# An antibody Fv against archaeal Rpo5

The starting design is an antibody Fv modelled against Rpo5, a subunit of archaeal DNA-directed RNA polymerase. All structures and binding effects described here are computed, not measured.

Target: MKKGKVSIHEHGLVPRHEIMEGGEVKELLEKYKIKKEQLPKIKSSDPVIKEIKAVMGDVVKIKRRSRTAGKFISYRLVIE

Starting design: VH: QVQLVQSGAEVKKPGASVKVSCKASGYSFDDDTIHWVRQAPGQGLEWMGRIDTDEGETKYAPRLQDRVTMTRDTSTSTVYMELSSLRSEDTAVYYCARAIQNTHQIYWGQGTTVTVSS VL: DVVMTQSPLSLPVTLGQPASISCKSSQSLLDDNGNTWVHWFQQRPGQSPRRLIYKLSFRDSGVPDRFSGSGSGTDFTLKISRVEAEDVGVYYCMQTIEVHNTFGQGTRLEIK

Backbone model:
């Protein structure tokens, strides 16, 4: 952990955001028969996107864990 | 401190199987993807596959998919790569590797030498 | 499979001089979003590989700025602006445009 800085991912209330590799994005889009423009969006200015250094055009995988409903995975396209 | 520590060297006969372990420490294991890459003596790197440690989802190189199995044990923060029906061309150093998203770094295990000799 | 072809395979360089390594892919690594899914790795003698550059031109943490990546959809270049003794090793390009990742065959950099 950096001194004097708190990682957003270490806060405990922010789900994990991971940048997907290109091949993984292709598989995702083919599996659900969608185009990337149909994904929900997240802005590049979002603090979590800045922390992982994702850029416009990246697809991020968001992992949420619920004690009652189990794990949830969602995907977002990074935009301006 | 992030570390990937692999199991020790193995000597095997053709037709046997080998199972290499890769134990992770110094970070949260459940948000990870671990890749396996091997390198035959004097040769380049060959991607073998990867495993998502969260759900255990795997993808394998087509050349190896009939012989390779990757698993994980979240209670010990360990991934395993098992290669069956060993041949002499499987002699190599086997590496596990992971990327840490928020530091843009990739970490490698120290490598495990597997020797297949008749 | 996506084939990654490197040149040269052996690269002797005078200390302090620039070095340039080429990598060509059998298909475009440029996606619809403007990302180019090529990465560069360094393997020093007797060590595990280390990623230097990801997504064409981004340096990994701790990688000196004398390393840079550039290219188009199928032609890629790793440059070292001033070669230092610690740069001796084998350099690999790798693609992740497909789930089945593939490496180039490697370029051995030596100080002459």
């Amino acid at each position: 952990m950096k001194k004097g800085k708190v990682s957003i991912h270490e806060h405990g209330l922010v789900p994990r955001h991971e940048i997907m590799e290109g091949g993984e994005v292709k598989e995702l889009l083919e599996k659900y028969k969608i185009k990337k423009e149909q994904l929900p969006k997240i802005k590049s200015s979002d603090p979590v996107i800045k922390e992982i250094k994702a850029v416009m055009g990246d697809v991020v995988k968001i992992k949420r864990r619920s004690r009652t409903a189990g794990k949830f995975i969602s995907y977002r396209l990074v935009i301006e | 401190q992030v570390q990937l520590v692999q199991s020790g060297a193995e000597v095997k006969k053709p037709g046997a199987s080998v199972k290499v372990s890769c134990k992770a420490s110094g970070y949260s294991f459940d948000d990870d993807t671990i890749h396996w890459v091997r390198q035959a003596p004097g040769q380049g790197l060959e991607w073998m596959g990867r495993i998502d440690t969260d759900e255990g989802e795997t993808k394998y190189a087509p050349r190896l998919q009939d012989r390779v199995t990757m698993t994980r044990d979240t209670s010990t923060s360990t991934v395993y790569m098992e290669l069956s029906s060993l041949r002499s061309e499987d002699t190599a150093v086997y590496y596990c590797a992971r990327a840490i998203q928020n530091t843009h770094q990739i970490y490698w295990g120290q490598g495990t030498t597997v020797t297949v000799s008749s | 499979d996506v084939v990654m072809t490197q040149s040269p395979l052996s690269l002797p360089v005078t200390l302090g001089q620039p070095a340039s390594i080429s990598c060509k892919s059998s298909q475009s690594l440029l996606d619809d979003n403007g990302n180019t899914w090529v990465h560069w790795f360094q393997q020093r003698p007797g060590q595990s590989p280390r990623r230097l550059i990801y997504k064409l031109s981004f340096r990994d943490s701790g990688v000196p700025d004398r390393f840079s990546g550039s290219g188009s959809g199928t032609d890629f270049t790793l440059k070292i602006s001033r070669v230092e003794a610690e740069d001796v090793g084998v350099y690999y390009c790798m693609q992740t445009i497909e789930v089945h990742n593939t490496f180039g065959q490697g370029t051995r950099l030596e100080i002459k």

Binder residues carry H: or L: for the heavy or light chain, each numbered sequentially; target residues have no prefix.

The light chain settles against the start of a target helix. L:Thr96 and L:Ile97 of CDR-L3 make backbone hydrogen bonds in the Gly22–Gly23 segment, while L:Trp37 lies against Glu21 and Gly22. CDR-H3 reaches Glu18, Ile19, Ile52 and Lys53. Salt bridges include H:Arg50 with Glu24, H:Asp54 with Lys63 and Lys71, and L:Lys55 with Asp58.

## H:Gln101Glu + L:Thr96His

This candidate scores below the starting design, which remains the running best. H:Gln101 originally rests on Glu18 and Ile19, and L:Thr96 hydrogen-bonds to Glu21. The variant cannot be placed reliably, so repulsion from Glu18 and crowding by histidine are only possible explanations.

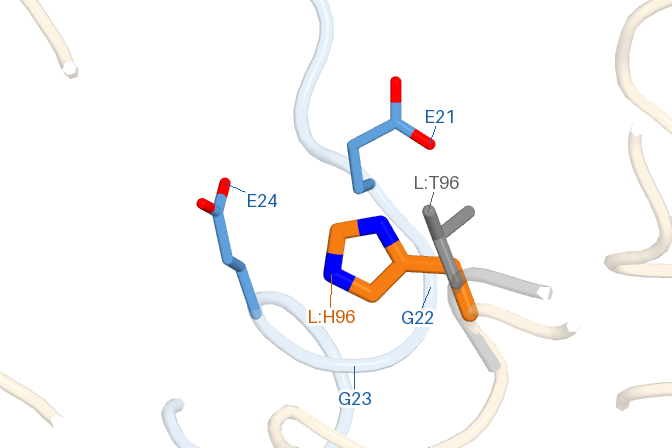
L:Thr96His beside Glu21, Gly22, Gly23 and Glu24, with the old side chain gray, the new orange and target residues blue. These views use one predicted model apiece and draw its polar contacts as dashes; the text goes by what most predictions agree on, which may be fewer bonds.

## L:Asp32Gly + L:Val99Ala

Together these mutations are predicted to be neutral and are not kept. Neither residue at L:32 holds a lasting target contact. Alanine at L:99 keeps valine's contact with Glu27 but loses Gly23, suggesting that some packing here is dispensable.

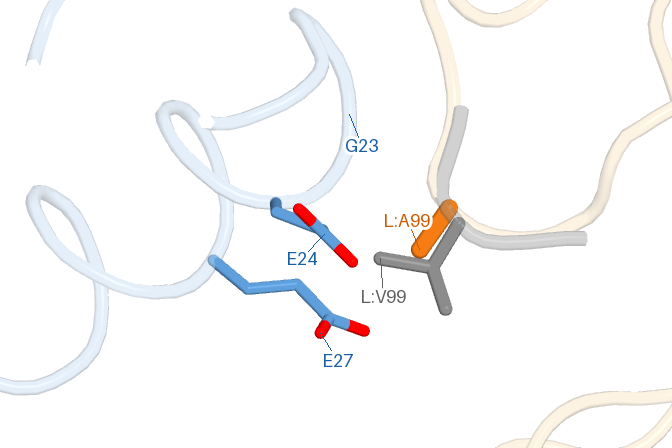
L:Val99Ala with Gly23, Glu24 and Glu27.

## L:Gln27Glu + L:Glu98Gln

The pair scores about level with the running best, which stands. Position L:27 stays out of contact, while L:Gln98 gives up a salt bridge to Lys26 and only grazes Gly23. The bridge from H:Asp54 to Lys71 also disappears. Both may contribute little, as is common when water competes for charged groups.

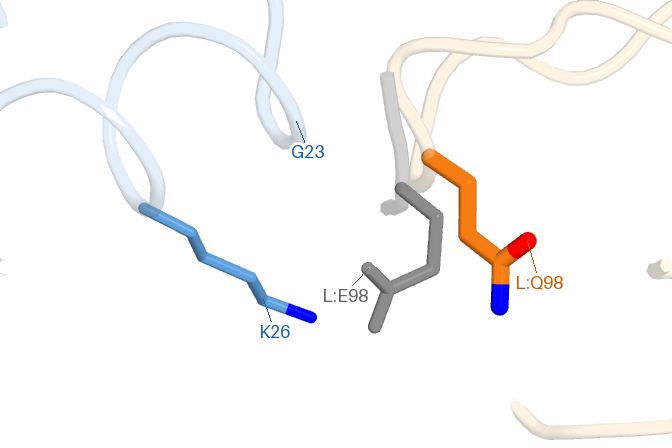
L:Glu98Gln with Gly23 and Lys26.

## L:Asn35Glu + L:Trp37Arg

This combination is computed to be strongly unfavorable and is discarded. No dependable pose emerges. Arginine removes the aromatic surface covering Glu21 and Gly22, and glutamate brings negative charge where asparagine brushed Asp58. Either could be costly.

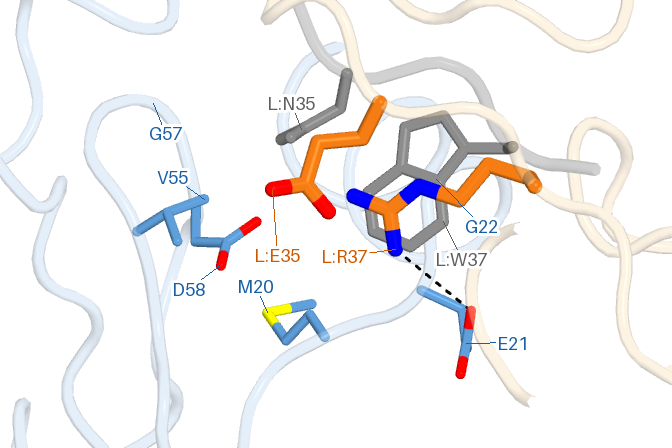
L:Trp37Arg and L:Asn35Glu with Met20, Glu21, Gly22, Val55, Gly57 and Asp58.

## H:Asp32Tyr + H:Glu55Asp

The prediction is neutral, and the starting design stays. Tyrosine at H:32 skims Arg16 and Lys63, where aspartate skimmed only Lys63. Shortening H:Glu55 removes faint contacts with Lys71 and Ile73. Little is made or broken, consistent with the outcome.

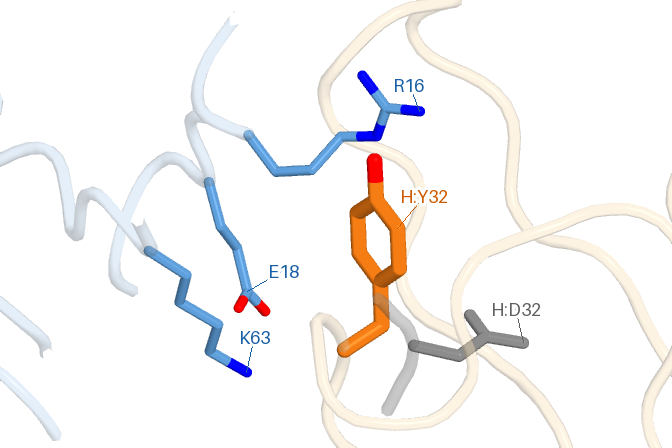
H:Asp32Tyr with Arg16, Glu18 and Lys63.

## H:Asp54Ala + H:Gln101Leu + L:Trp37Gln + L:His39Asn

The candidate scores far below the running best and is dropped. Its placement is uncertain, but it lacks both the carboxylate that paired with Lys63 and Lys71 and the indole over Glu21 and Gly22. With further changes at H:101, beside Glu18, and L:39, near Glu21, no single mutation can be blamed.

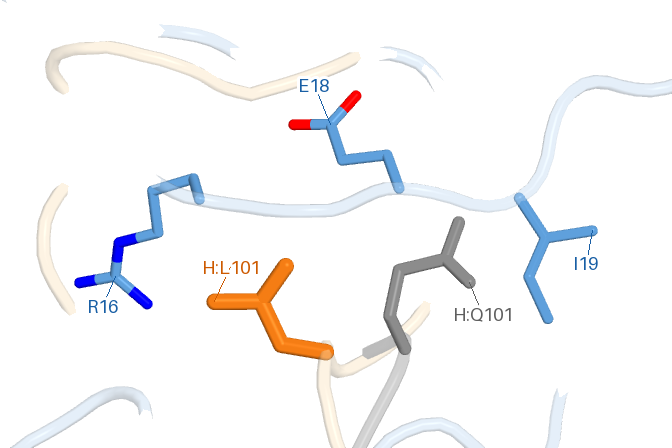
H:Gln101Leu laid onto the earlier design's pose, with Arg16, Glu18 and Ile19.

## H:His104Thr + L:Trp37His

These mutations are predicted to be strongly deleterious and are set aside. H:His104 originally bonds to the Ile52 backbone and leans on Lys53; the variant's contacts cannot be assigned. Three different replacements of L:Trp37 now coincide with large setbacks, suggesting that its broad ring matters, although none was made alone.

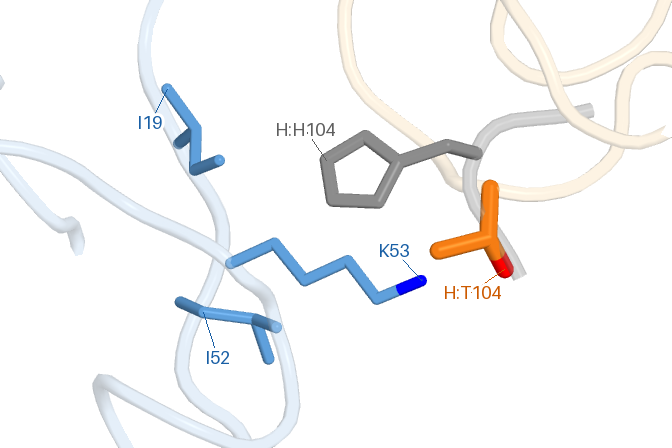
H:His104Thr laid onto the earlier design's pose, with Ile19, Ile52 and Lys53.

## H:Gln101Leu + L:Asn35Ile

This pair scores above the starting design and becomes the running best. L:Ile35 fits against Val55, Gly57 and Asp58, which asparagine hardly reached. Leucine at H:101 shifts the packing from Glu18 and Ile19 to Arg16 and Glu18. Added nonpolar contact, including against the carbon stems of charged residues, plausibly outweighs the lost hydrogen bond from L:Asn33 to the Gly57 backbone.

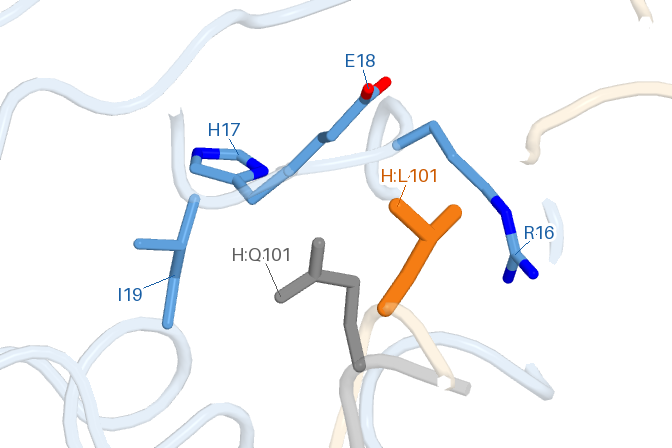
H:Gln101Leu with Arg16, His17, Glu18 and Ile19.

## H:Asp31Trp + L:Thr96Arg

The computed effect is unfavorable, so neither mutation is kept. Tryptophan exchanges salt bridges with Arg16 and Lys63 for a backbone hydrogen bond to Lys63 and packing across Lys63, Arg64, Arg65 and Lys71. L:Arg96 retains the backbone bonds and pairs with Glu21 and Glu24. However, H:Asn102 loses His9 and H:His104 loses Lys53, so the bulkier residues may unseat CDR-H3.

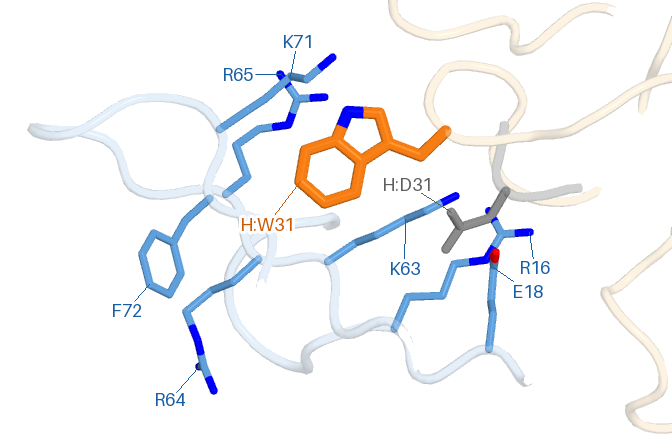
H:Asp31Trp with Arg16, Lys63, Arg64, Arg65 and Lys71.

## H:Asn102Thr + L:Asn33Ser

Predicted to be beneficial, this pair joins the running best. Serine at L:33 preserves asparagine's hydrogen bond to Lys36 and its packing against Lys36 and Gly57. Threonine at H:102 keeps His9 but lets go of Ile52. These contacts do not explain the gain.

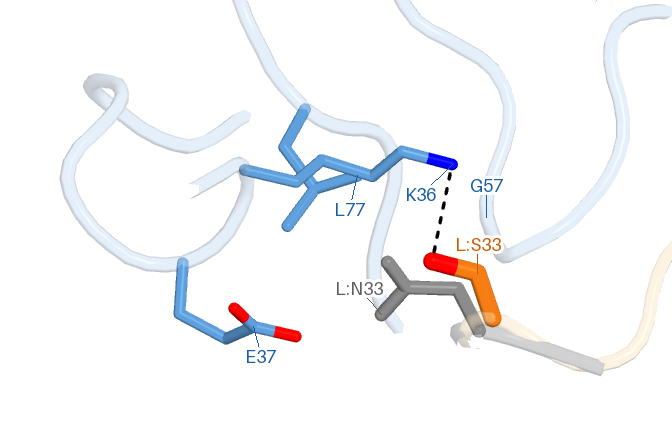
L:Asn33Ser with Lys36, Glu37, Gly57 and Leu77.

## H:Lys59Leu + L:Ile35Leu

This candidate scores on a par with the running best and is not adopted. Leucine at L:35 covers the same residues as isoleucine, so either shape seems acceptable. H:Leu59 forfeits the salt bridge to Glu27. Elsewhere, H:Asp31 gains a bridge to Lys63 but approaches the like-charged Glu18, and these effects may offset one another.

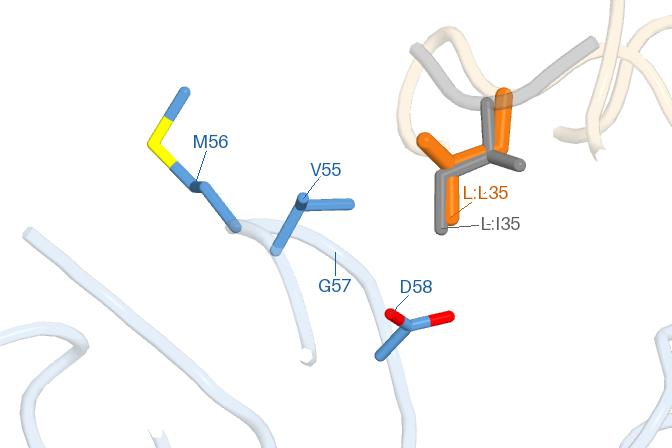
L:Ile35Leu with Val55, Met56, Gly57 and Asp58.

## L:Asp31Tyr + L:Ile35Arg + L:His39Arg + L:Thr96Asn

The set is computed to be highly unfavorable and is rejected. L:Arg35 and L:Arg39 form salt bridges with Asp58 and Glu21, respectively, while L:Tyr31 trades a bridge to Lys36 for packing. L:Asn96 still bonds to Glu21 but loses the backbone bonds to Gly22 and Gly23. The links from H:Arg50 to Glu24 and L:Ser33 to Lys36 also break. New ion pairs apparently cannot repay so much disruption.

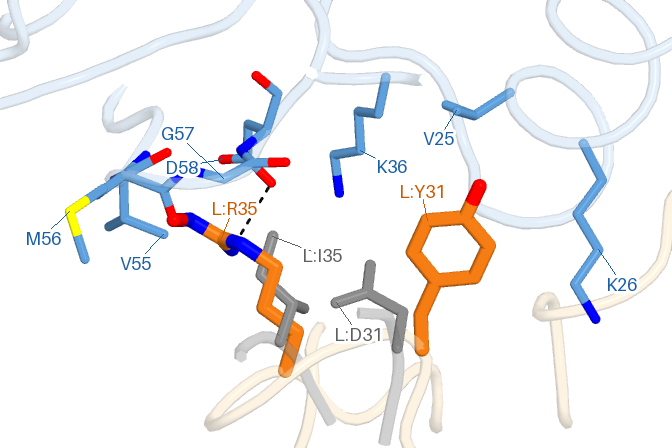
L:Ile35Arg and L:Asp31Tyr with Val25, Lys36, Val55 and Asp58.

## H:His104Gln + L:Val99Asn

The pair scores below the running best and is left behind. Glutamine moves the H:104 contact from Lys53 to Ile19. Asparagine at L:99 stays against Gly23 and replaces packing on Glu27 with a hydrogen bond, which may not cover the cost of stripping water from its amide.

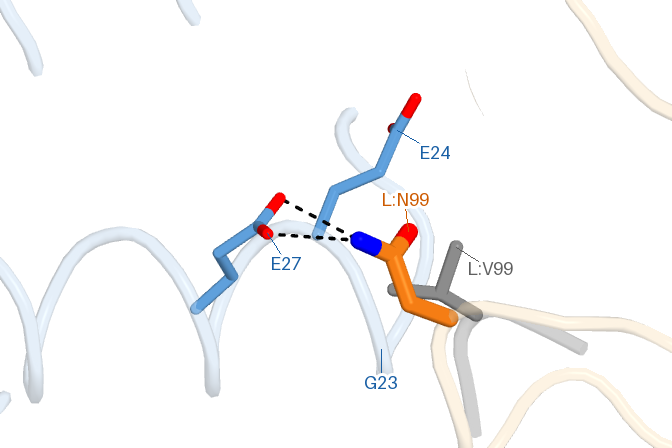
L:Val99Asn with Gly23, Glu24 and Glu27.

## L:Ser33Gln + L:Val99His

A strongly deleterious effect is predicted, leaving the running best unchanged. Glutamine at L:33 switches the hydrogen bond from Lys36 to Glu37 and reaches Leu77. Histidine at L:99 bonds to Glu27 but leaves Gly23. Both positions may prefer compact side chains, though their effects are not separated.

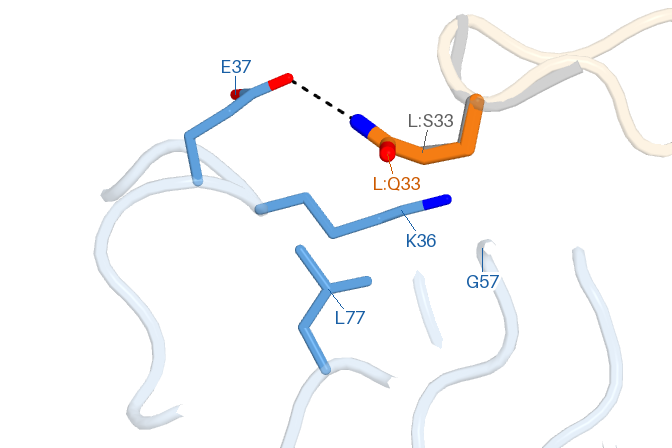
L:Ser33Gln with Lys36, Glu37, Gly57 and Leu77.

## L:Phe58Trp + L:Thr96His

This candidate is computed to be unfavorable and is not retained. Either aromatic residue at L:58 rests on Val55. L:His96 keeps its bonds to Glu21 and Gly23 but loses the one to Gly22, and L:Ile97 loses its backbone bond to Gly23. The ring probably disturbs the loop's fit against the helix.

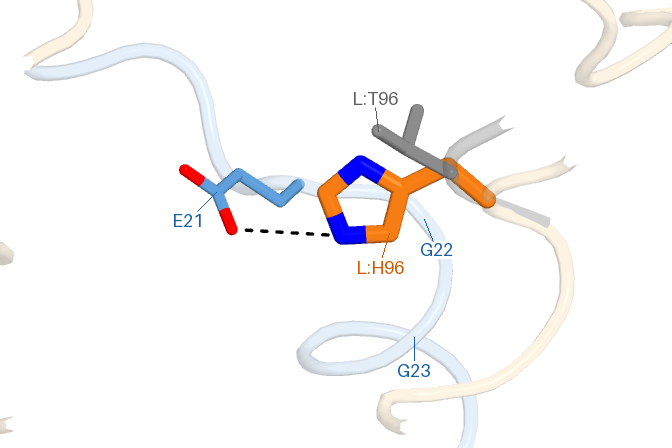
L:Thr96His with Glu21, Gly22 and Gly23.

## H:Asp31Ser + H:His104Gln + L:Asp32Ser + L:Thr36Ile

The combination scores above the running best and replaces it. H:Ser31 hydrogen-bonds to Glu18, which aspartate only brushed, and L:Ser32 removes a negative charge near Glu37. Both changes plausibly ease repulsion. Position L:36 has no persistent target contact before or after.

H:Gln104 trades packing on Lys53 for contact with Ile19 and a bond to the Lys53 backbone. It also appeared in an unfavorable pair, so its own contribution is uncertain. H:Leu101 and L:Ser33 gain bonds to the backbones of Ile19 and Gly57, respectively, while L:Thr96 loses its bond to Gly22.

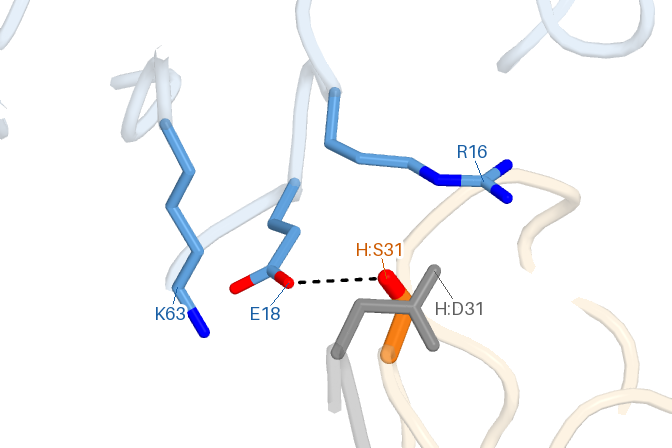
H:Asp31Ser with Arg16, Glu18 and Lys63.

## The resulting design

The best design overall scores far above the start. It carries H:Asp31Ser + H:Gln101Leu + H:Asn102Thr + H:His104Gln + L:Asp32Ser + L:Asn33Ser + L:Asn35Ile + L:Thr36Ile, and its interface is predicted with confidence.

Final design: VH: QVQLVQSGAEVKKPGASVKVSCKASGYSFDSDTIHWVRQAPGQGLEWMGRIDTDEGETKYAPRLQDRVTMTRDTSTSTVYMELSSLRSEDTAVYYCARAILTTQQIYWGQGTTVTVSS VL: DVVMTQSPLSLPVTLGQPASISCKSSQSLLDSSGIIWVHWFQQRPGQSPRRLIYKLSFRDSGVPDRFSGSGSGTDFTLKISRVEAEDVGVYYCMQTIEVHNTFGQGTRLEIK

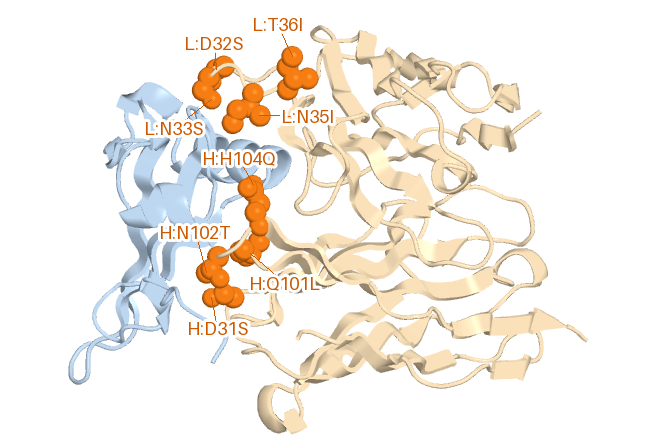
The final complex, with the target pale blue, the binder pale orange and side chains that differ from the start as orange spheres.

## What Rpo5 asks of a binder

The predictions favor a close fit over Glu21, Gly22 and Gly23, with tryptophan at L:37, threonine at L:96 and backbone hydrogen bonds from CDR-L3 to Gly23. Every candidate replacing either residue scores lower, although mutations always come in groups and individual preferences remain inferences.

Around this core, they favor a small nonpolar residue at L:99, a compact hydrogen-bonding one at L:33, and aliphatic side chains at L:35 and H:101, against Val55 and Glu18. Uncharged serines at H:31 and L:32 appear to suit their acidic neighbors. Complementary charges persist at H:Arg50, H:Asp54, L:Asp31 and L:Lys55, whereas the bridges from H:Lys59 and L:Glu98 seem expendable.

The predictions argue against bulk at L:96, larger polar residues at L:99, acids beside target carboxylates, and new salt bridges gained at the expense of existing packing and backbone bonds.